Side-chain substitutions in a nanobody directed at a HIT domain-containing protein

The target was a HIT domain-containing protein from the Terrabacteria group, possibly a single domain of it: MIKMNCIFCKIIKGDIPSYTIYEDDIVKVFLDVNPMSPGHMLIIPKKHFENLDDIDIDTLTHINEIAKKMHILLKEKLNIDGMSIIQNNGDVQEVKHYHMHLKPYYKENNGISVEEVYKKLIG

The starting nanobody, numbered sequentially like the target rather than by an antibody scheme, was: EVQLVESGGGVVQPGGSLRLSCAASGFTVSTAIMYWYRQAAGIERELIASIIGASLTYYVDSVKGRFTISRDNSENTMYLQMNSLRAEDTGLYYCASRFAEPGSSSAPRKYWGQGTLVTVSS

In silico complex, binder last:
């Protein structure tokens, strides 16, 4: 189900453009435009689920399968030294649409832009 | 100017095969995300296959094992090989692309072709 006033639902519909990395019939993966580190990406279901309270197990399983693929992509294209997975629920959620953060870690800071990261990831 | 031009559609019997082409200009297919979508009458456009980089592919379950997406970088062209066609594969097939535009600070939009019609007659 798509919610008309949800910013992530608008991104799924294409009403708001995104740095889309991967897309299938269940999820969309795109770069956070205010990243904590280069390659910080979000995995979101195309159906509107708020958080762990209403998302189904099959969708959660698929999101984790895609997270594994994105981990490989991040290692290959951005040479990350680690990665954290974070999914917020309740009062710590900024957006009430389930989203899994993949936050790369690097031993040395680098300042490459979201655009440069995007070129590396999709090239 | 960015253009995507599909070809290769037609009428085919169930069990038959078709190969669709998507000729691209104004960008390089090898550095882009390339997509195939399909639209049956009365239904929203459906993503059926995509390819990113050299090897990351996606296929929707209904076409997996029957359809193959590929690229020919020397011809700047993407293909969809469709085998074992079924009546439910009938529809308008679109190619689409997303790529990093030089000098752009905005998230890239998806570019679309005009579509090619595939009819699987029973």

All structures were computed rather than measured, and every statement about binding is a prediction from a modelled interface score.

The first design carried Y58F in CDR2 and ranked far worse than the starting nanobody. Y58 had lain against target Y22 and D24 and formed hydrogen bonds with the backbone and side chain of target D25. Phenylalanine keeps the ring but lacks the hydroxyl, and the variant could not be placed reliably, which suggested that these bonds helped to anchor the starting pose.

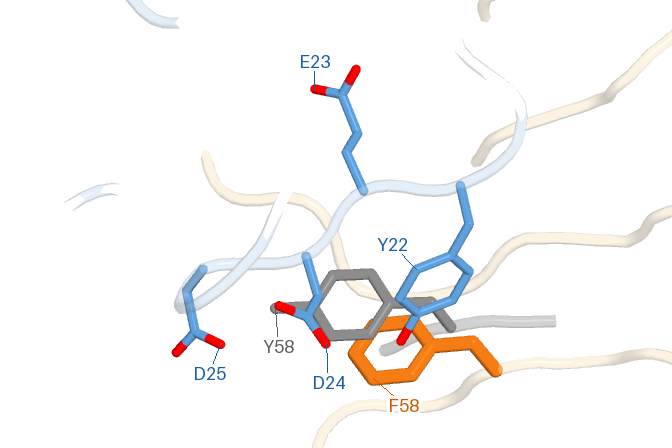
Y58F beside target Y22, E23, D24 and D25, with the old side chain in gray, the new one in orange and target residues in blue. The close-ups each come from a single predicted structure, whose polar contacts are dashed; the discussion ignores those that don't recur across predictions.

With F99Y in CDR3, the modelled interface deteriorated sharply. F99 had only grazed target Y118 and I122, and the tyrosine variant had no dependable pose. The added hydroxyl may have been hard to accommodate, but such slight contacts did not explain so large a loss.

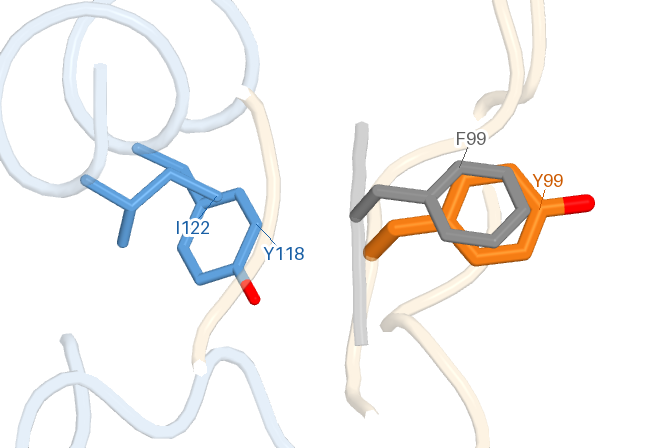
F99Y near target Y118 and I122.

The CDR1 substitution I33V was predicted to bind much more weakly. I33 had rested against both I21, in a target strand, and I122, in a target helix. Valine is shorter by one carbon and gave no well-defined complex, so the full reach of isoleucine was probably needed to bridge these hydrophobic residues.

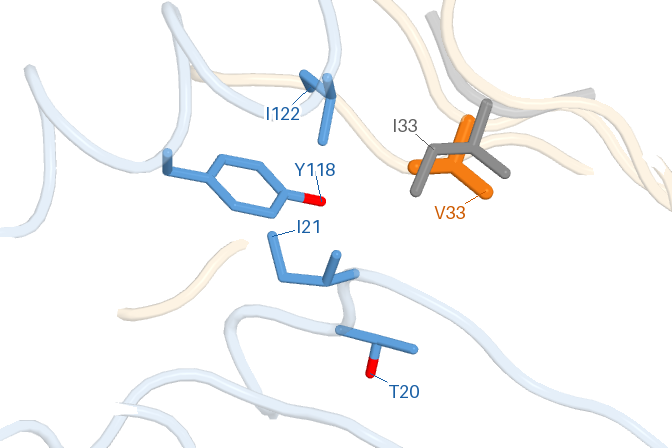
I33V with target T20, I21, Y118 and I122.

A32G, at the neighbouring position, ranked worse. Alanine had made only marginal contact with target I122, yet without its methyl group the placement of the nanobody became uncertain. Glycine allows more backbone freedom and may have loosened the loop that presents binder I33.

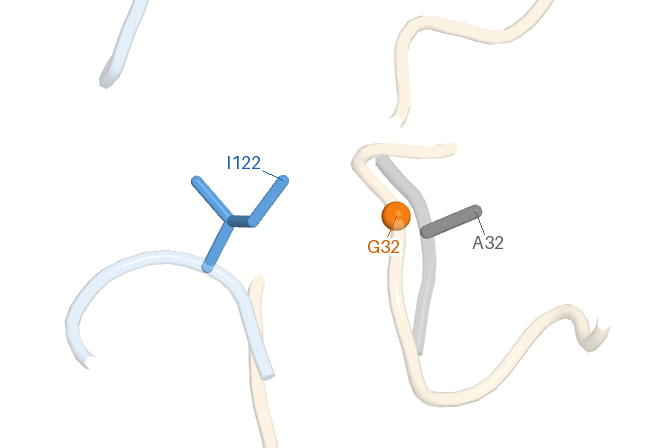
A32G next to target I122.

The design bearing R98M in CDR3 underperformed in silico. R98 had leaned on target T20 while holding its positive charge close to that of target K28. Methionine removed this potential repulsion, but no reliable pose emerged. Neutralizing the position was evidently insufficient, perhaps because methionine also gives up the ability to form good hydrogen bonds.

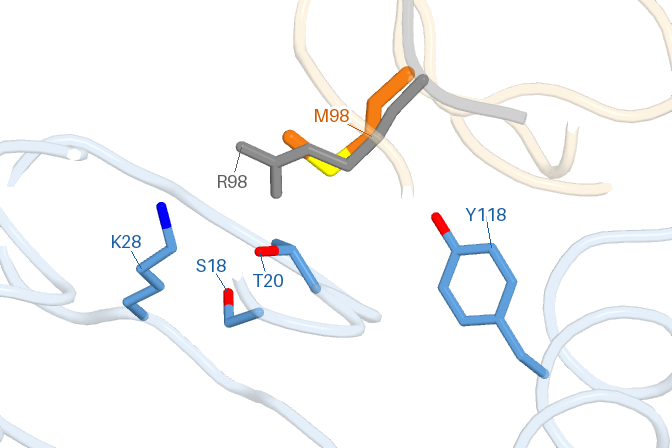
R98M among target S18, T20, K28 and Y118.

A32K was far inferior by the score. In place of an alanine that just reached target I122, it put a long, charged side chain, and the binding mode was left unresolved. Taken with the glycine result, this suggested that position 32 suited a small residue that still restrains the backbone. The starting nanobody remained the working design.

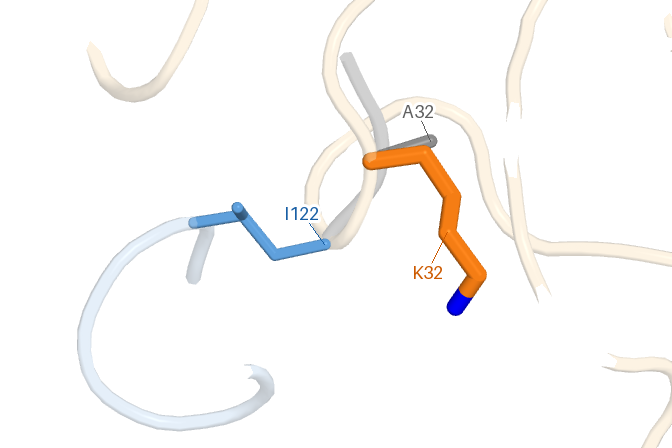
A32K laid onto the pose of the earlier design, near target I122.

I52G in CDR2 was predicted to bind more tightly and became the working design. I52 had been in close contact with target Y22 and I122, whereas glycine kept only a faint contact with I122. Elsewhere, binder T31 came to rest against target G123. Because the gain accompanied a loss of local packing, a plausible reading is that the branched side chain had hindered the seating of the surrounding loops.

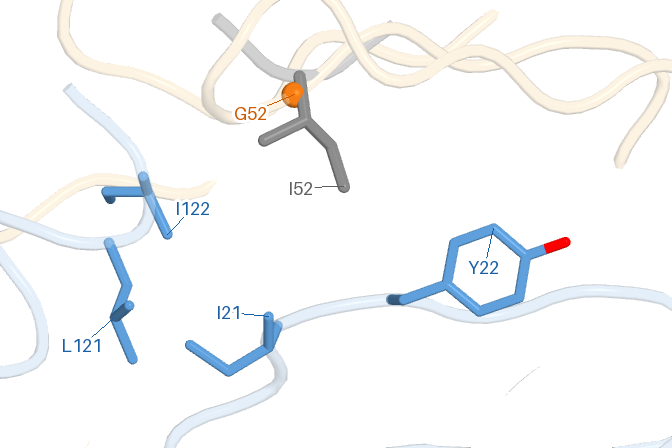
I52G with target I21, Y22, L121 and I122.

Adding Y35P, at the end of CDR1, gave a design that ranked far worse. Y35 had scarcely reached target T20, so little direct contact was at stake, but the variant had no trustworthy pose. Proline removes the aromatic ring and the backbone amide hydrogen while constraining the chain, and it may have disturbed the nanobody's own structure.

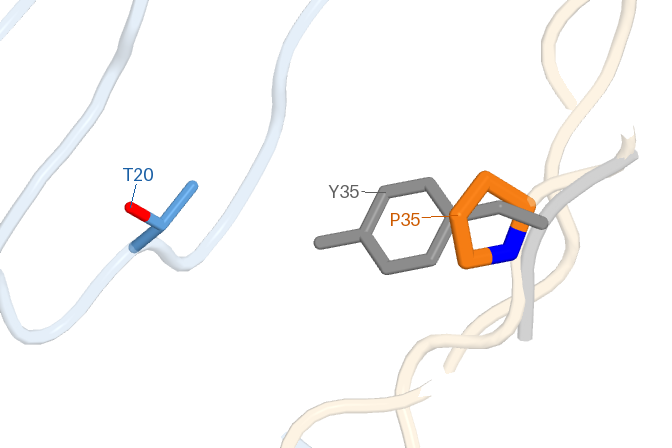
Y35P laid onto the pose of the earlier design, near target T20.

S105I in CDR3 left the ranking essentially unchanged and was not retained. Serine and isoleucine both formed a backbone hydrogen bond to target Y19. An interaction made through the main chain can survive a change from a small polar residue to a larger hydrophobic one, which probably accounted for the tolerance.

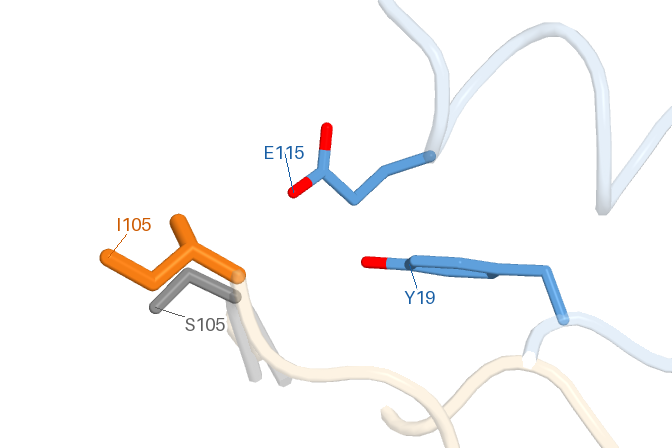
S105I beside target Y19 and E115.

A32G was then tried in the presence of I52G, and the modelled interface deteriorated. This time a pose was retained, with glycine brushing target I122 much as alanine had, but binder T31 lost its packing against target G123. The contacts at position 32 did not explain the outcome, although the change next door was consistent with a looser CDR1.

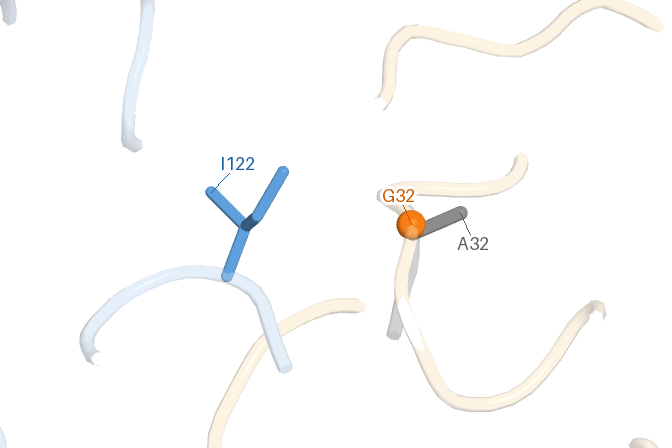
A32G in the I52G background, with target I122.

The CDR2 substitution G53N underperformed the working design by a wide margin in silico. G53 had sat at the edge of contact with target L73, K77, L121, I122 and G123. Asparagine pressed against K77 and formed a hydrogen bond to the backbone of L121, so the contacts alone would have suggested a gain. The cost may have come from crowding against the target helices, or from a loop conformation that favors glycine.

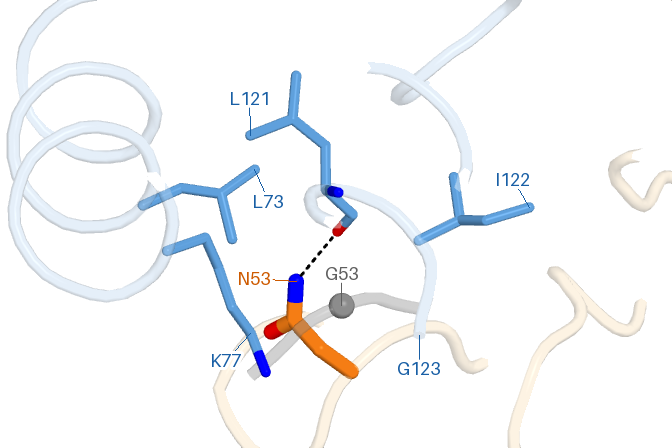
G53N among target L73, K77, L121, I122 and G123.

Y58F, now made in the I52G background, ranked better. In this working design Y58 still lay against target Y22 and D24 and bonded to the backbone of D25, but it lacked the bond to the D25 side chain seen at the start. F58 made close contact with all three residues. The hydroxyl had apparently become less useful after I52G, which would explain why the same substitution had opposite outcomes in the two backgrounds. I52G+Y58F was carried forward.

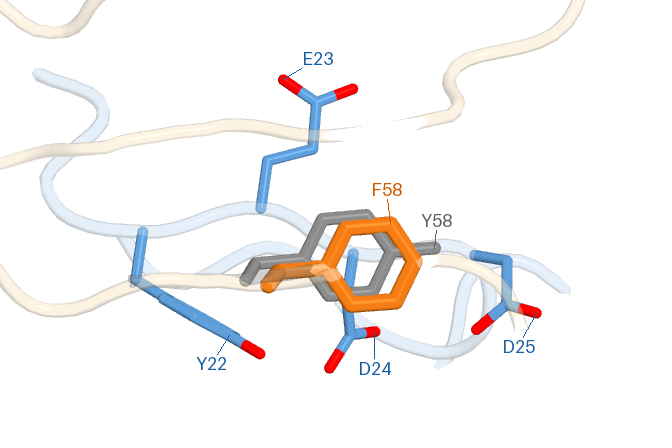
Y58F in the I52G background, with target Y22, E23, D24 and D25.

T31K in CDR1 made no appreciable difference by the score. Threonine had sat snugly against target G123, while lysine only skimmed I122 and G123. That packing therefore seemed dispensable, and its loss was unlikely to be the whole explanation for the A32G result. The working design kept T31.

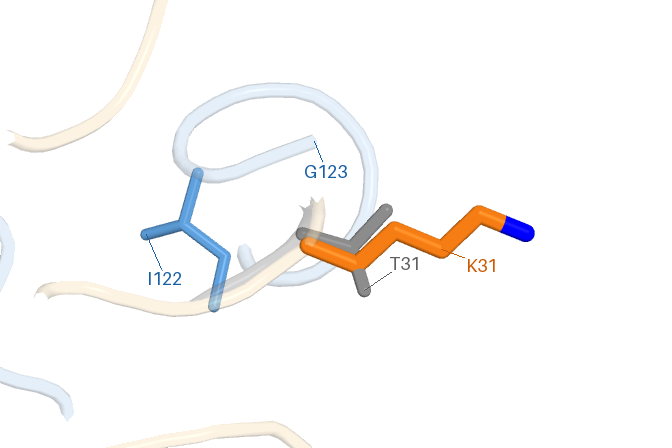
T31K near target I122 and G123.

With F58R, the nanobody was predicted to bind far more weakly. The phenyl ring had covered target Y22, D24 and D25, and the arginine variant could not be positioned with any certainty. Although two aspartates might seem to invite a positive charge, this surface appeared to favor a flat aromatic group over a flexible charged one.

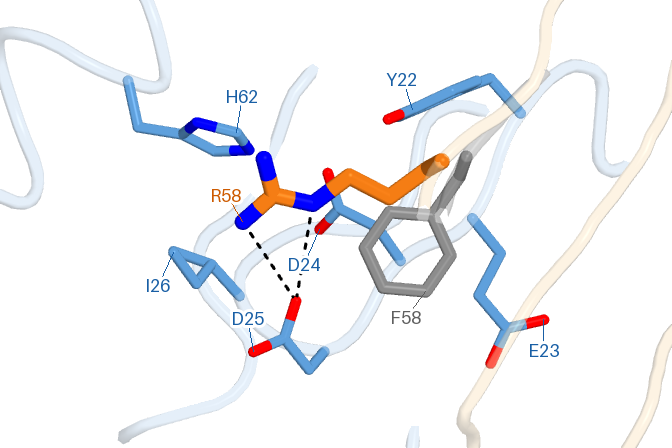
F58R with target Y22, E23, D24, D25, I26 and H62.

R98Y ranked far below the working design. Tyrosine removed the charge near target K28, kept contact with T20, and lay against S18, forming hydrogen bonds to its backbone and side chain. Binder I33 gained contact with target T20, while binder Y35 and S50 bonded to the side chain and backbone of target E23, respectively. However, binder T31, A100 and A107 lost their respective packing against target G123, K119 and S18. The bulky ring may have shifted the nanobody, making local bonds at the expense of the wider fit.

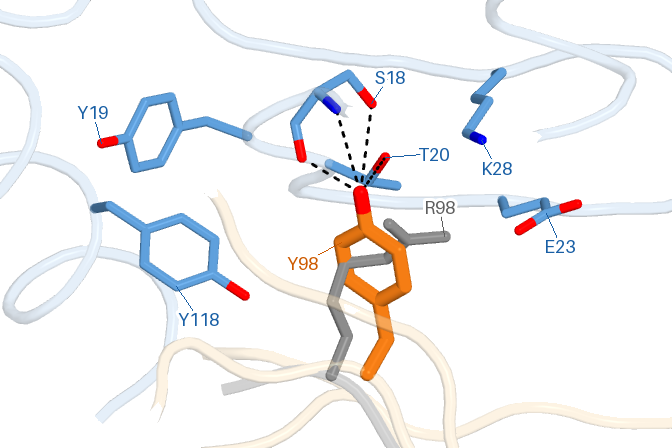
R98Y among target S18, Y19, T20, E23, K28 and Y118.

R98Q outperformed the working design in silico and was retained. Where arginine had rested on target T20 with its charge near K28, glutamine formed hydrogen bonds to T20 and to the backbone of S18. Binder S50 gained a bond to the backbone of target E23, and binder A107 gained a backbone bond to target Y19, without the losses seen with tyrosine. Methionine, tyrosine and glutamine all removed the charge, so the advantage of glutamine probably lay in combining neutrality with hydrogen bonding and modest size.

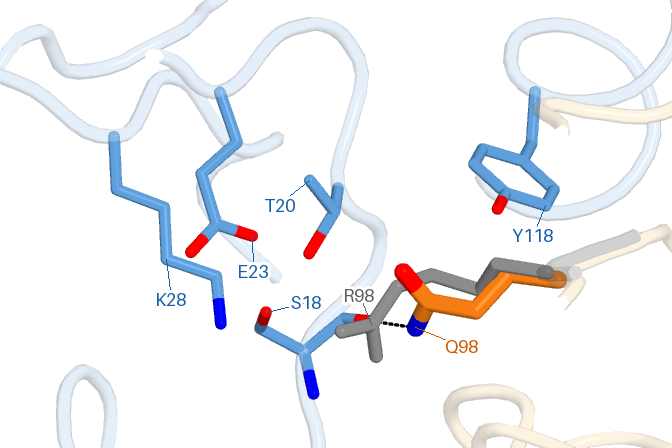
R98Q among target S18, T20, E23, K28 and Y118.

The best design overall, I52G+Y58F+R98Q, ranked far better than the starting nanobody and had a confidently predicted interface. Its sequence was: EVQLVESGGGVVQPGGSLRLSCAASGFTVSTAIMYWYRQAAGIERELIASIGGASLTFYVDSVKGRFTISRDNSENTMYLQMNSLRAEDTGLYYCASQFAEPGSSSAPRKYWGQGTLVTVSS

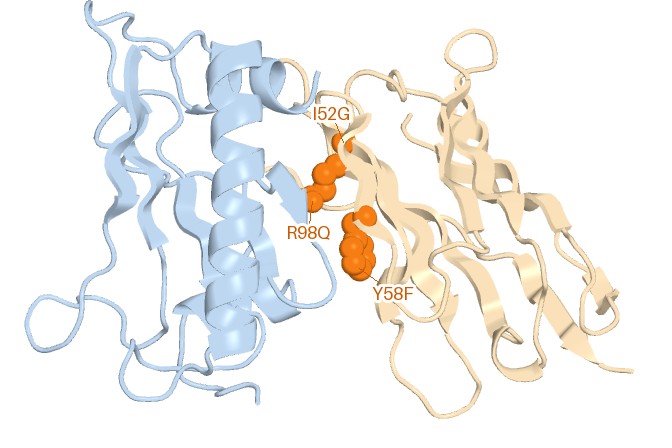
The whole final complex, with the target in pale blue, the binder in pale orange and the side chains that differ from the start as orange spheres.

Taken together, the predictions favored a binder that followed the target's loop and strand from P17 to D25 while also covering the helix bearing Y118, K119 and I122. Binder I33 bridged these two regions and appeared to need its full hydrophobic length. Position 58 favored an aromatic ring over target Y22, D24 and D25, with phenylalanine preferred once position 52 was glycine and tyrosine preferred before that. Position 98 favored a neutral, polar side chain of moderate size that could bond to target S18 and T20.

In the final model, further support came from positions that were never varied. Binder L47, L56 and V60 lined target Y22 to D25, while binder S50 and K110 held target E23 through a hydrogen bond to its backbone and a salt bridge. In CDR3, S106 and A107 made backbone bonds to target Y19, and the compact A100, A107 and P108 fitted against the target loop and helix.

The predictions also favored glycine at binder positions 52 and 53, alanine at 32, and retention of Y35 and F99, even though these residues made little direct contact. Positions 31 and 105 each tolerated the one substitution tried. The changes to avoid were shortening I33, placing arginine at 58, placing methionine or tyrosine at 98, adding bulk at 32 or 53, and introducing glycine at 32, proline at 35 or a hydroxyl at 99. Additional contacts did not in themselves predict tighter binding, and the value of a substitution could depend on those already present.